# Nanobody substitutions at the strand surface of a bacterial cyclase

The target, a bacterial cyclase: MIANLVAVAIRASREVVIEAPPEVIVEALADMDAVPSWSSVHKRVEVVDTYSDGRPHHVKVTIKVAGIVDTELLEYHWGPDWVVWDAAKTAQQHGQHGEYNLRREDNDKTRVRFTLTVEPSAPLPAFWVNIARKKILHAATEGLRKQVVGRRRFTSG

The starting nanobody: QVQLVESGGGMVQPGGSLRLSCAASGFGFSFYGMSWVRRAPGKGPEWVSTIQEVGDSTDYADSVKGRFTISRDNAKNTLYLQMNSLKPEDTALYYCAKIYGYWRPRISYWGQGTQVTVSS

Folding the sequences together gives this model.
Amino acid sequence: MIANLVAVAIRASREVVIEAPPEVIVEALADMDAVPSWSSVHKRVEVVDTYSDGRPHHVKVTIKVAGIVDTELLEYHWGPDWVVWDAAKTAQQHGQHGEYNLRREDNDKTRVRFTLTVEPSAPLPAFWVNIARKKILHAATEGLRKQVVGRRRFTSG
Amino acid sequence: QVQLVESGGGMVQPGGSLRLSCAASGFGFSFYGMSWVRRAPGKGPEWVSTIQEVGDSTDYADSVKGRFTISRDNAKNTLYLQMNSLKPEDTALYYCAKIYGYWRPRISYWGQGTQVTVSS
């Protein structure tokens, strides 16, 4: 079969409105130990080291998406309303860049944009890329929203 | 290991043209938006132009619109600035910059700059 292959960088992006201020969302993203509990694509997350303020700097992650497993070393950078990371090269990818960008819309509502770009080390079938994109976007947006909202209800109550 | 190396500056008469280049290494060039920023003698940094990762979205400062063109070649990891109809007020040290962000782009790294001097 001559399948449609994706040999260029894979890009995924999605916005979600989360019922929390930006600082609460950034704290949820910084809680790396919790990531496997709300992101179906993250199997293991390990903070390797931190900045002087305690924010994760290097983070080792094990991702499983549509049958493909990758262990990645991520370097994070943090702001009050943004989070970015880059991945080192692995057997599965030449590189990766991800971002969360946050924009306050109301007192307790934030518009969150997730963007991820991955350069695979070999061409991938388009059907796999479509499945993977959907899973990653759901975890990164709705998964995060449920985690953030759930933490607020528990903490408030 | 991130490096941004600007080149192509020089001296030129008013009305002349120059093409600046920025060679990028140590990061995935195609993952990032890129900007040109300039610093005139005795002044702070001034944003000149931005180009998105795939090169189809560009923006310019009002002072250079219609005269400058930003472009990129992701296969060569190179950013360009074509500067036409140069004026003395374009005299500055020109830097390329790697940027993050969506609503409010942020500079993550600066090059060392290349000098452009426009004088009679």

The site lies mostly on the target's strands. The binder's CDR3 loop reaches from target Asp81 and Trp82 across to Arg111 and Arg113, while CDR1 sits near target His97 and Glu119. Residues are numbered sequentially along each chain, without an antibody scheme.

All structures and binding outcomes here are computed, not measured. Each variant is built on the baseline, the best design so far, and compared with it.

## The CDR3 loop

W103F shrinks a binder tryptophan that rests against target Asn101, Leu102, Arg103, Arg111 and Arg113. It is expected to reduce affinity greatly. No reliable pose emerges, perhaps because a phenyl ring covers the arginine-rich patch less well than an indole.

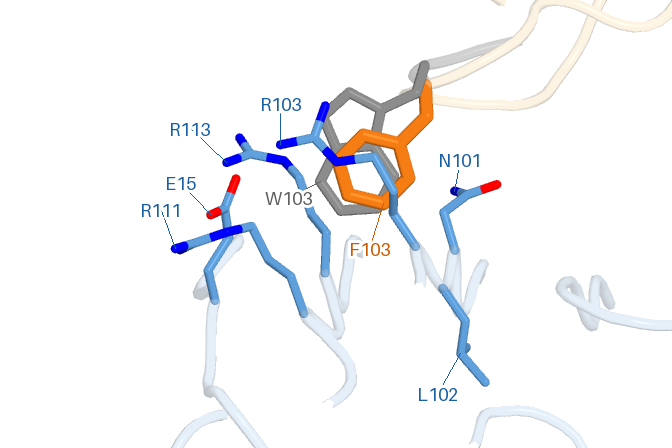
W103F, with the old side chain gray, the new one orange, and target residues including Arg103, Arg111 and Arg113 blue. Throughout, dashed lines are the polar contacts of just the one model drawn; only those that persist from model to model count as bonds in the text.

R106G removes a binder side chain that forms a salt bridge with target Asp81 and lies against Trp82. The variant is far inferior by the score and cannot be placed with confidence. Glycine offers neither charge nor packing surface, and may also loosen the loop.

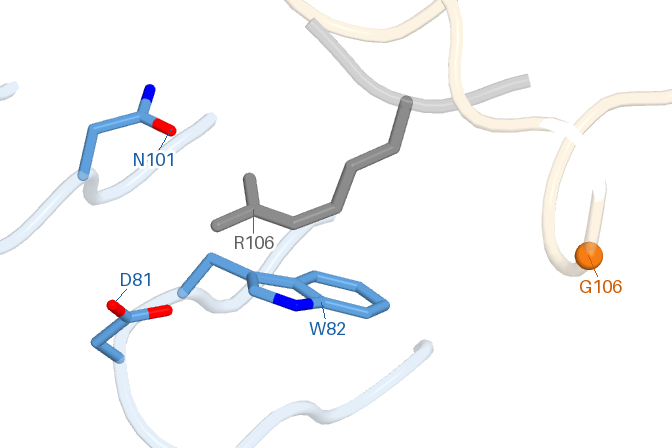
R106G overlaid on the earlier pose, near target Asp81 and Trp82.

R106F puts an aromatic ring at that same position beside target Asp81 and Trp82. This is predicted to be severely damaging. The binding geometry is uncertain, but bulk alone apparently cannot replace the charged arginine.

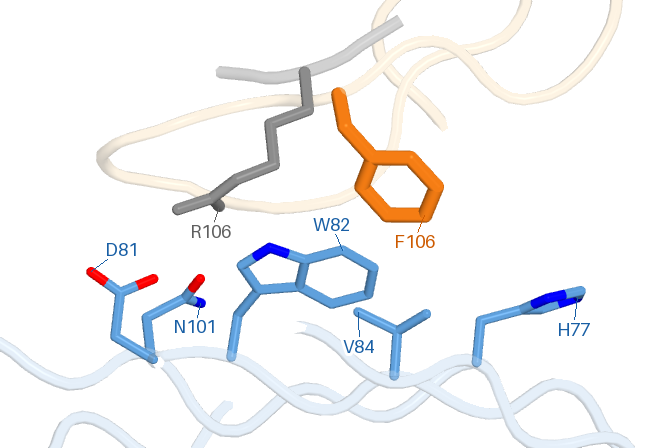
R106F beside target Asp81, Trp82 and Val84.

G101E/R106T changes binder Gly101, whose backbone hydrogen-bonds to target Glu99, along with the arginine paired with target Asp81. The variant is expected to be a much weaker binder and has no dependable pose. Repulsion from Glu99, loss of the salt bridge, or both could be responsible.

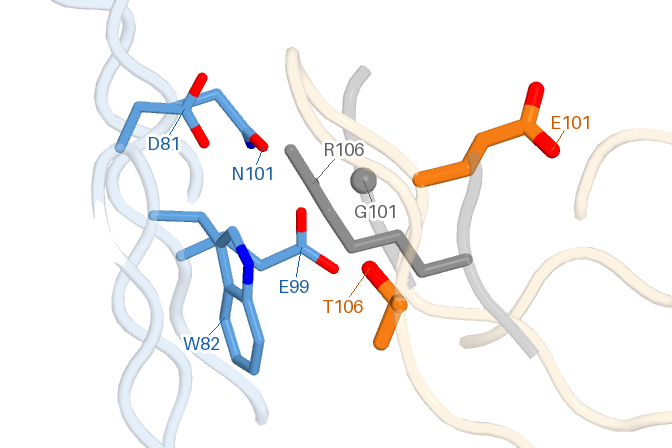
G101E/R106T overlaid on the earlier pose, with target Asp81, Trp82 and Glu99.

Y102F/R104V alters a binder tyrosine lying against target Asn101 and Arg113, and another arginine that pairs with target Asp81. The pair is expected to reduce affinity sharply, and its contacts are unresolved. Losing the charge is a plausible cause, though the missing hydroxyl may matter too.

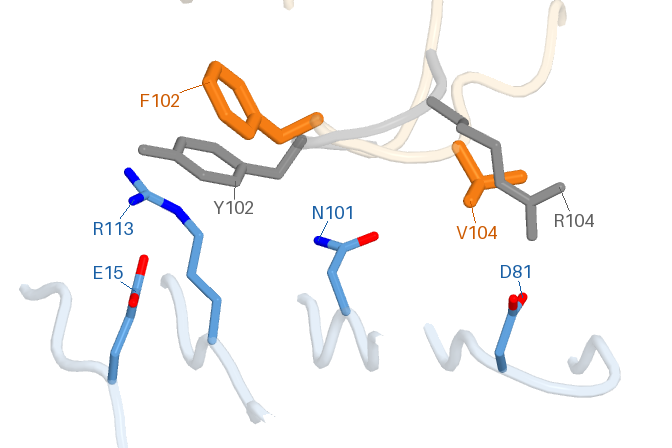
Y102F/R104V with target Asp81, Asn101 and Arg113.

## CDR2 near target Arg11

E53P replaces a binder glutamate that only grazes target Arg11. It is expected to enhance affinity, and Pro53 joins the baseline. Proline makes similarly marginal contact, so direct interactions here do not explain the gain. Its ring may steady the loop.

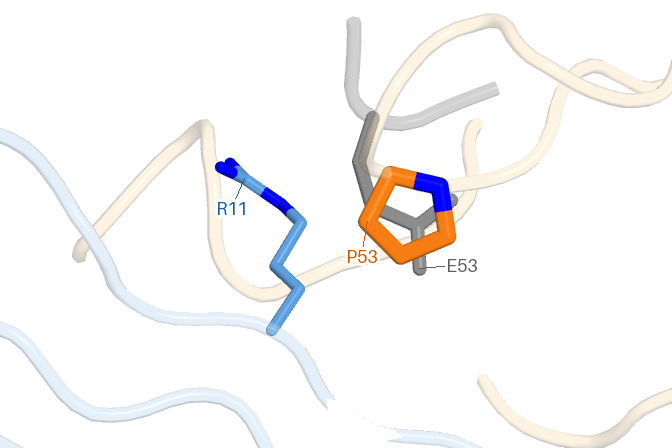
E53P beside target Arg11.

## The loops across the strand surface

F31Q/Y32I replaces neighboring CDR1 aromatics. Binder Phe31 covers target Gly95, His97, Thr117 and Glu119, while binder Tyr32 hydrogen-bonds to target Asp86 and leans on His97. The combination is predicted to be highly damaging and yields no trustworthy complex. Lost ring packing and the lost hydrogen bond may both contribute.

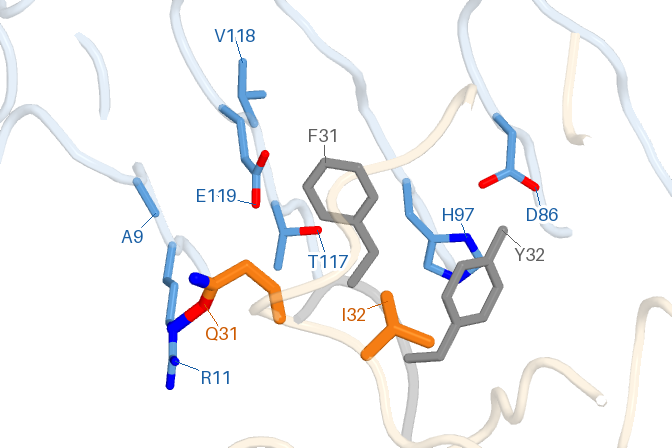
F31Q/Y32I with target Asp86, His97, Thr117 and Glu119.

F31Y/Y102T adds a hydroxyl to the ring near target His97 and shortens binder Tyr102, which contacts target Arg113 and, in this baseline, makes a backbone hydrogen bond with target Asn101. By the score, the variant is far inferior. Its placement is unclear, and either a buried hydroxyl or a missing ring could be the cause.

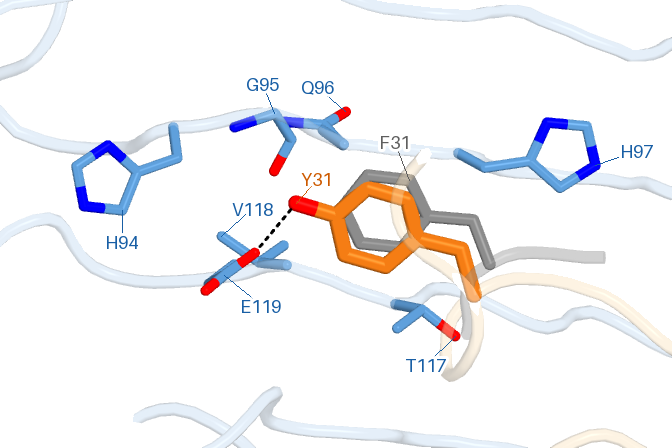
F31Y near target Gly95, His97 and Glu119.

S30G/W103F changes binder Ser30, which has a backbone hydrogen bond with target Arg11, and the tryptophan on the target's arginine-rich patch. A much weaker binder is expected, with no settled pose. W103F alone fares similarly, so the glycine need not be at fault.

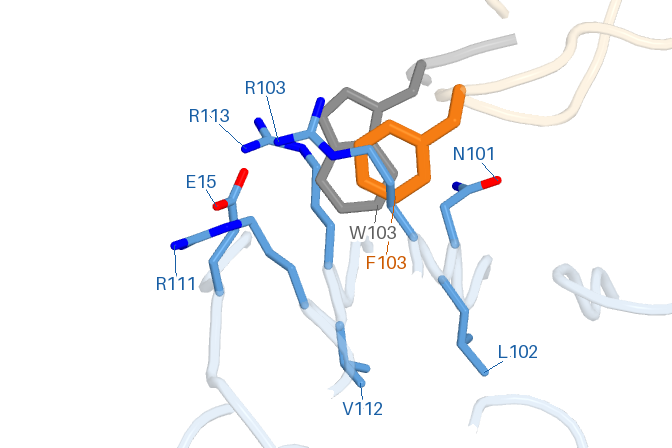
W103F among target Asn101, Arg103, Arg111 and Arg113.

Y100L exchanges the binder ring against target Trp82 and Val84 for a branched aliphatic side chain. The substitution is predicted to be very damaging. No credible arrangement results, suggesting that this patch prefers a flat aromatic partner.

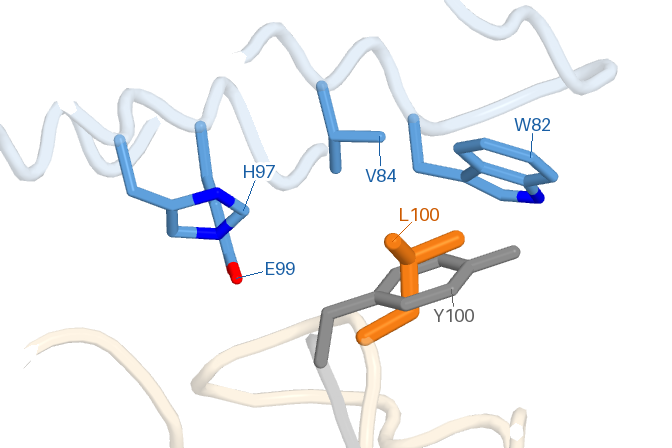
Y100L overlaid on the earlier pose, near target Trp82 and Val84.

P53I/W103Y replaces the proline at the edge of target Arg11 and the tryptophan beside target Arg103, Arg111 and Arg113. This is expected to reduce affinity substantially and leaves the pose undetermined. A smaller ring at 103 may again be inadequate, although losing the proline could add to the cost.

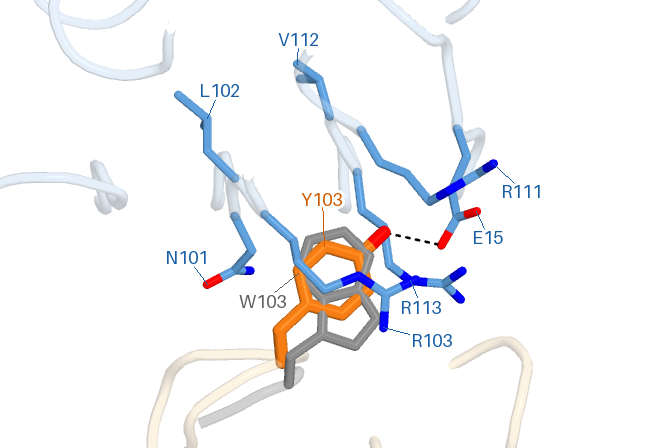
W103Y with target Arg103, Arg111 and Arg113.

F31L/Q52N swaps the ring over target Gly95 and His97 for leucine and shortens binder Gln52, which has no persistent target contact. The variant is far inferior by the score. Without a reliable structure, contacts cannot explain the result or single out either substitution.

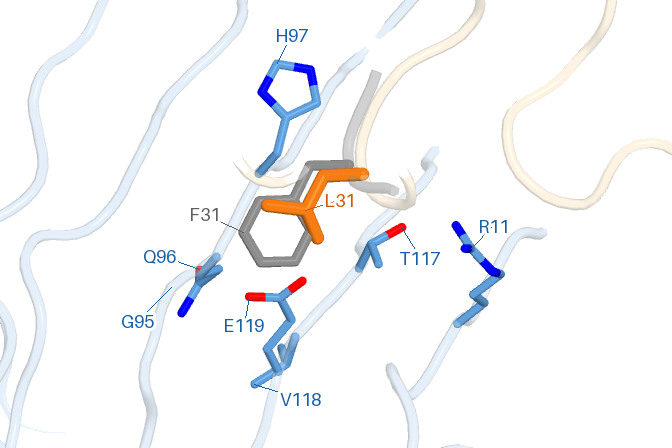
F31L near target Gly95, His97 and Thr117.

S30Q/G101D changes binder residues that make backbone hydrogen bonds with target Arg11 and Glu99, respectively. It is predicted to be strongly damaging, and no clear binding mode appears. As with G101E, an acid near Glu99 may be repelled, but neither acid is tested alone.

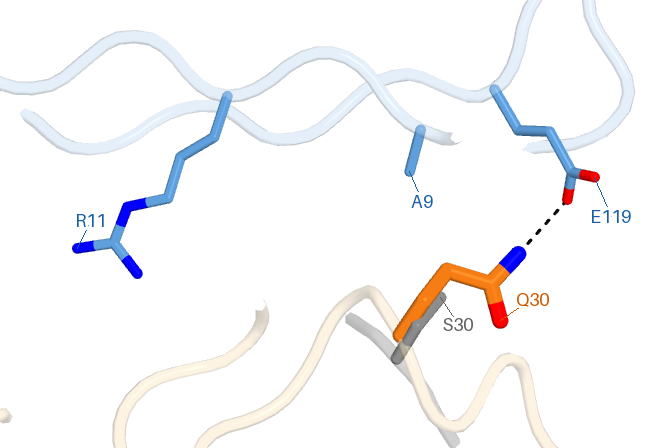
S30Q with target Ala9, Arg11 and Glu119.

F31L/Y100F replaces the ring over target Gly95, His97, Thr117 and Glu119, and removes the hydroxyl from the tyrosine against target Trp82 and Val84. The pair is expected to enhance affinity greatly, and both substitutions enter the baseline. Binder Leu31 fits against target Gly95, Gln96, Thr117 and Val118, while binder Phe100 keeps the tyrosine's partners. New hydrogen bonds link binder Ser30 to target Glu119 and binder Gln52 to target Arg11.

The loops may be seating more snugly. Since F31L also occurs in the much poorer F31L/Q52N variant, leucine may need the longer Gln52, or Phe100 may supply the gain. No variant separates these possibilities.

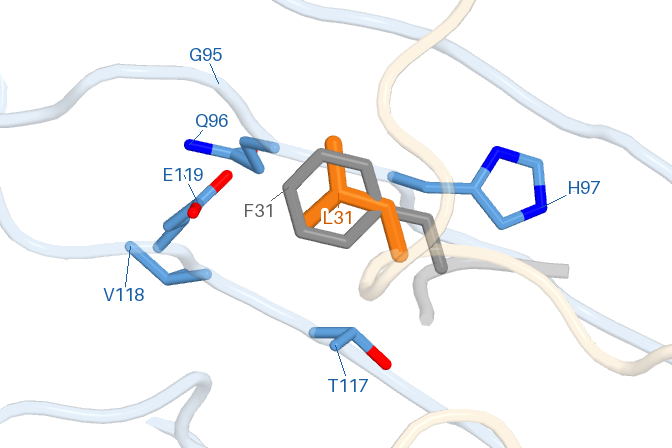
F31L with target Gly95, Gln96, Thr117 and Val118.

S30K/F100W changes the serine now bonded to target Glu119 and enlarges the ring on target Trp82 and Val84. The variant is expected to be a weaker binder. Lysine touches target Ala9 and forms a salt bridge with Glu119, and tryptophan retains the ring's partners, so the contacts do not explain the decline. Crowding at either position is possible.

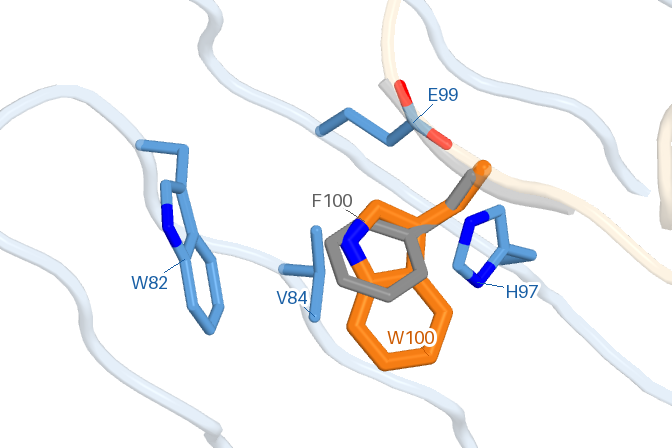
F100W beside target Trp82 and Val84.

## CDR1 near target Asp86 and Glu119

Y32P replaces the binder tyrosine that hydrogen-bonds to target Asp86 and rests on His97. It is expected to reduce affinity. Proline makes no lasting contact, and the bond from binder Gln52 to target Arg11 also disappears. These losses probably account for the result.

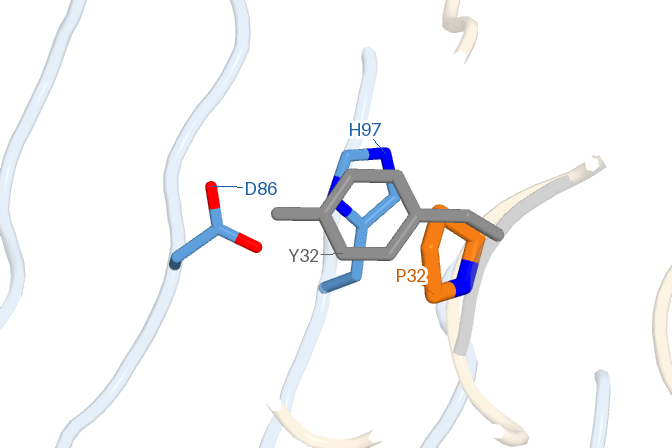
Y32P with target Asp86 and His97.

G28R adds a long, charged side chain where binder Gly28 has no regular target partner. It is predicted to be tolerated, with essentially no change, and the baseline keeps glycine. Arginine meets target His94 and forms a salt bridge with Glu119, while binder Tyr32 gains packing against target Asp86. The cost of ordering and desolvating arginine may cancel these gains.

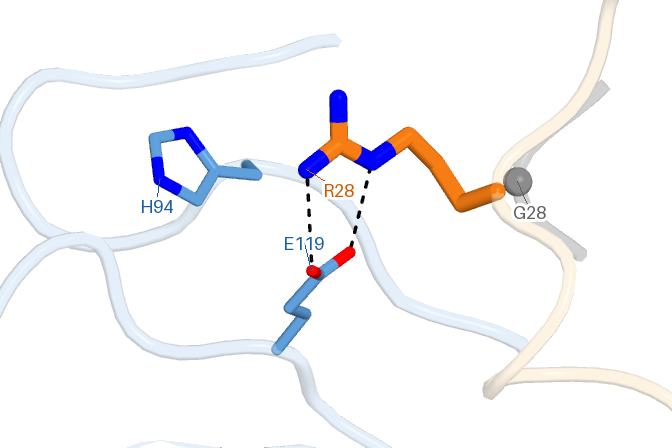
G28R near target His94 and Glu119.

S30H substitutes an imidazole for the serine hydroxyl at the binder position bonded to target Glu119. The variant is inferior by the score. Histidine keeps a hydrogen bond to Glu119 and adds packing against it and target Ala9, so lost contacts are no explanation. The position may simply suit a small residue.

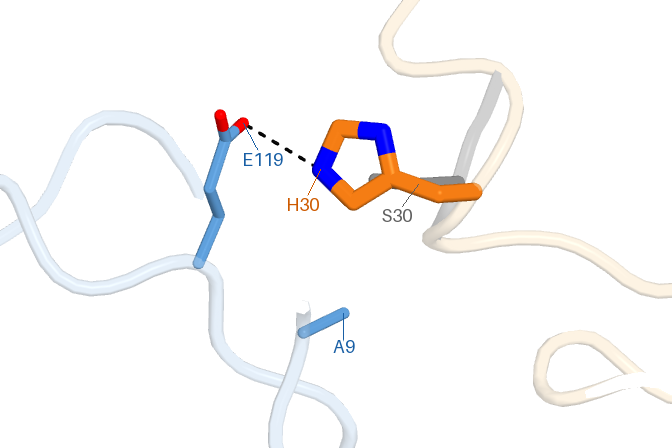
S30H beside target Ala9 and Glu119.

## The whole interface

The best design overall carries F31L/E53P/Y100F: QVQLVESGGGMVQPGGSLRLSCAASGFGFSLYGMSWVRRAPGKGPEWVSTIQPVGDSTDYADSVKGRFTISRDNAKNTLYLQMNSLKPEDTALYYCAKIFGYWRPRISYWGQGTQVTVSS

It is expected to be a much stronger binder than the start, although confidence in its modelled interface is only moderate.

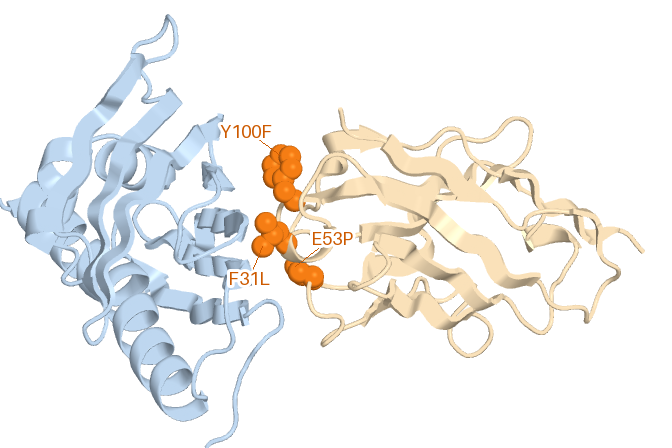
The final complex, with the target pale blue, the binder pale orange, and the F31L/E53P/Y100F side chains as orange spheres.

The predictions favor an aromatic, positively charged CDR3: Phe100 against target Trp82 and Val84, Tyr102 and Trp103 around target Asn101 and Arg113, and Arg104 and Arg106 paired with target Asp81. Binder Gly101 supplies a backbone bond to target Glu99. In CDR1 and CDR2, they favor small, polar Ser30, hydrogen-bonding Tyr32 and Gln52, rigid Pro53, and hydrophobic Leu31 when accompanied by Phe100.

Single substitutions argue against shrinking binder Trp103, removing the charge at 106, losing the aromatic rings at 32 or 100, or placing histidine at 30. Paired substitutions suggest, less firmly, avoiding acids at 101. Variants that add a salt bridge to target Glu119 show no predicted advantage.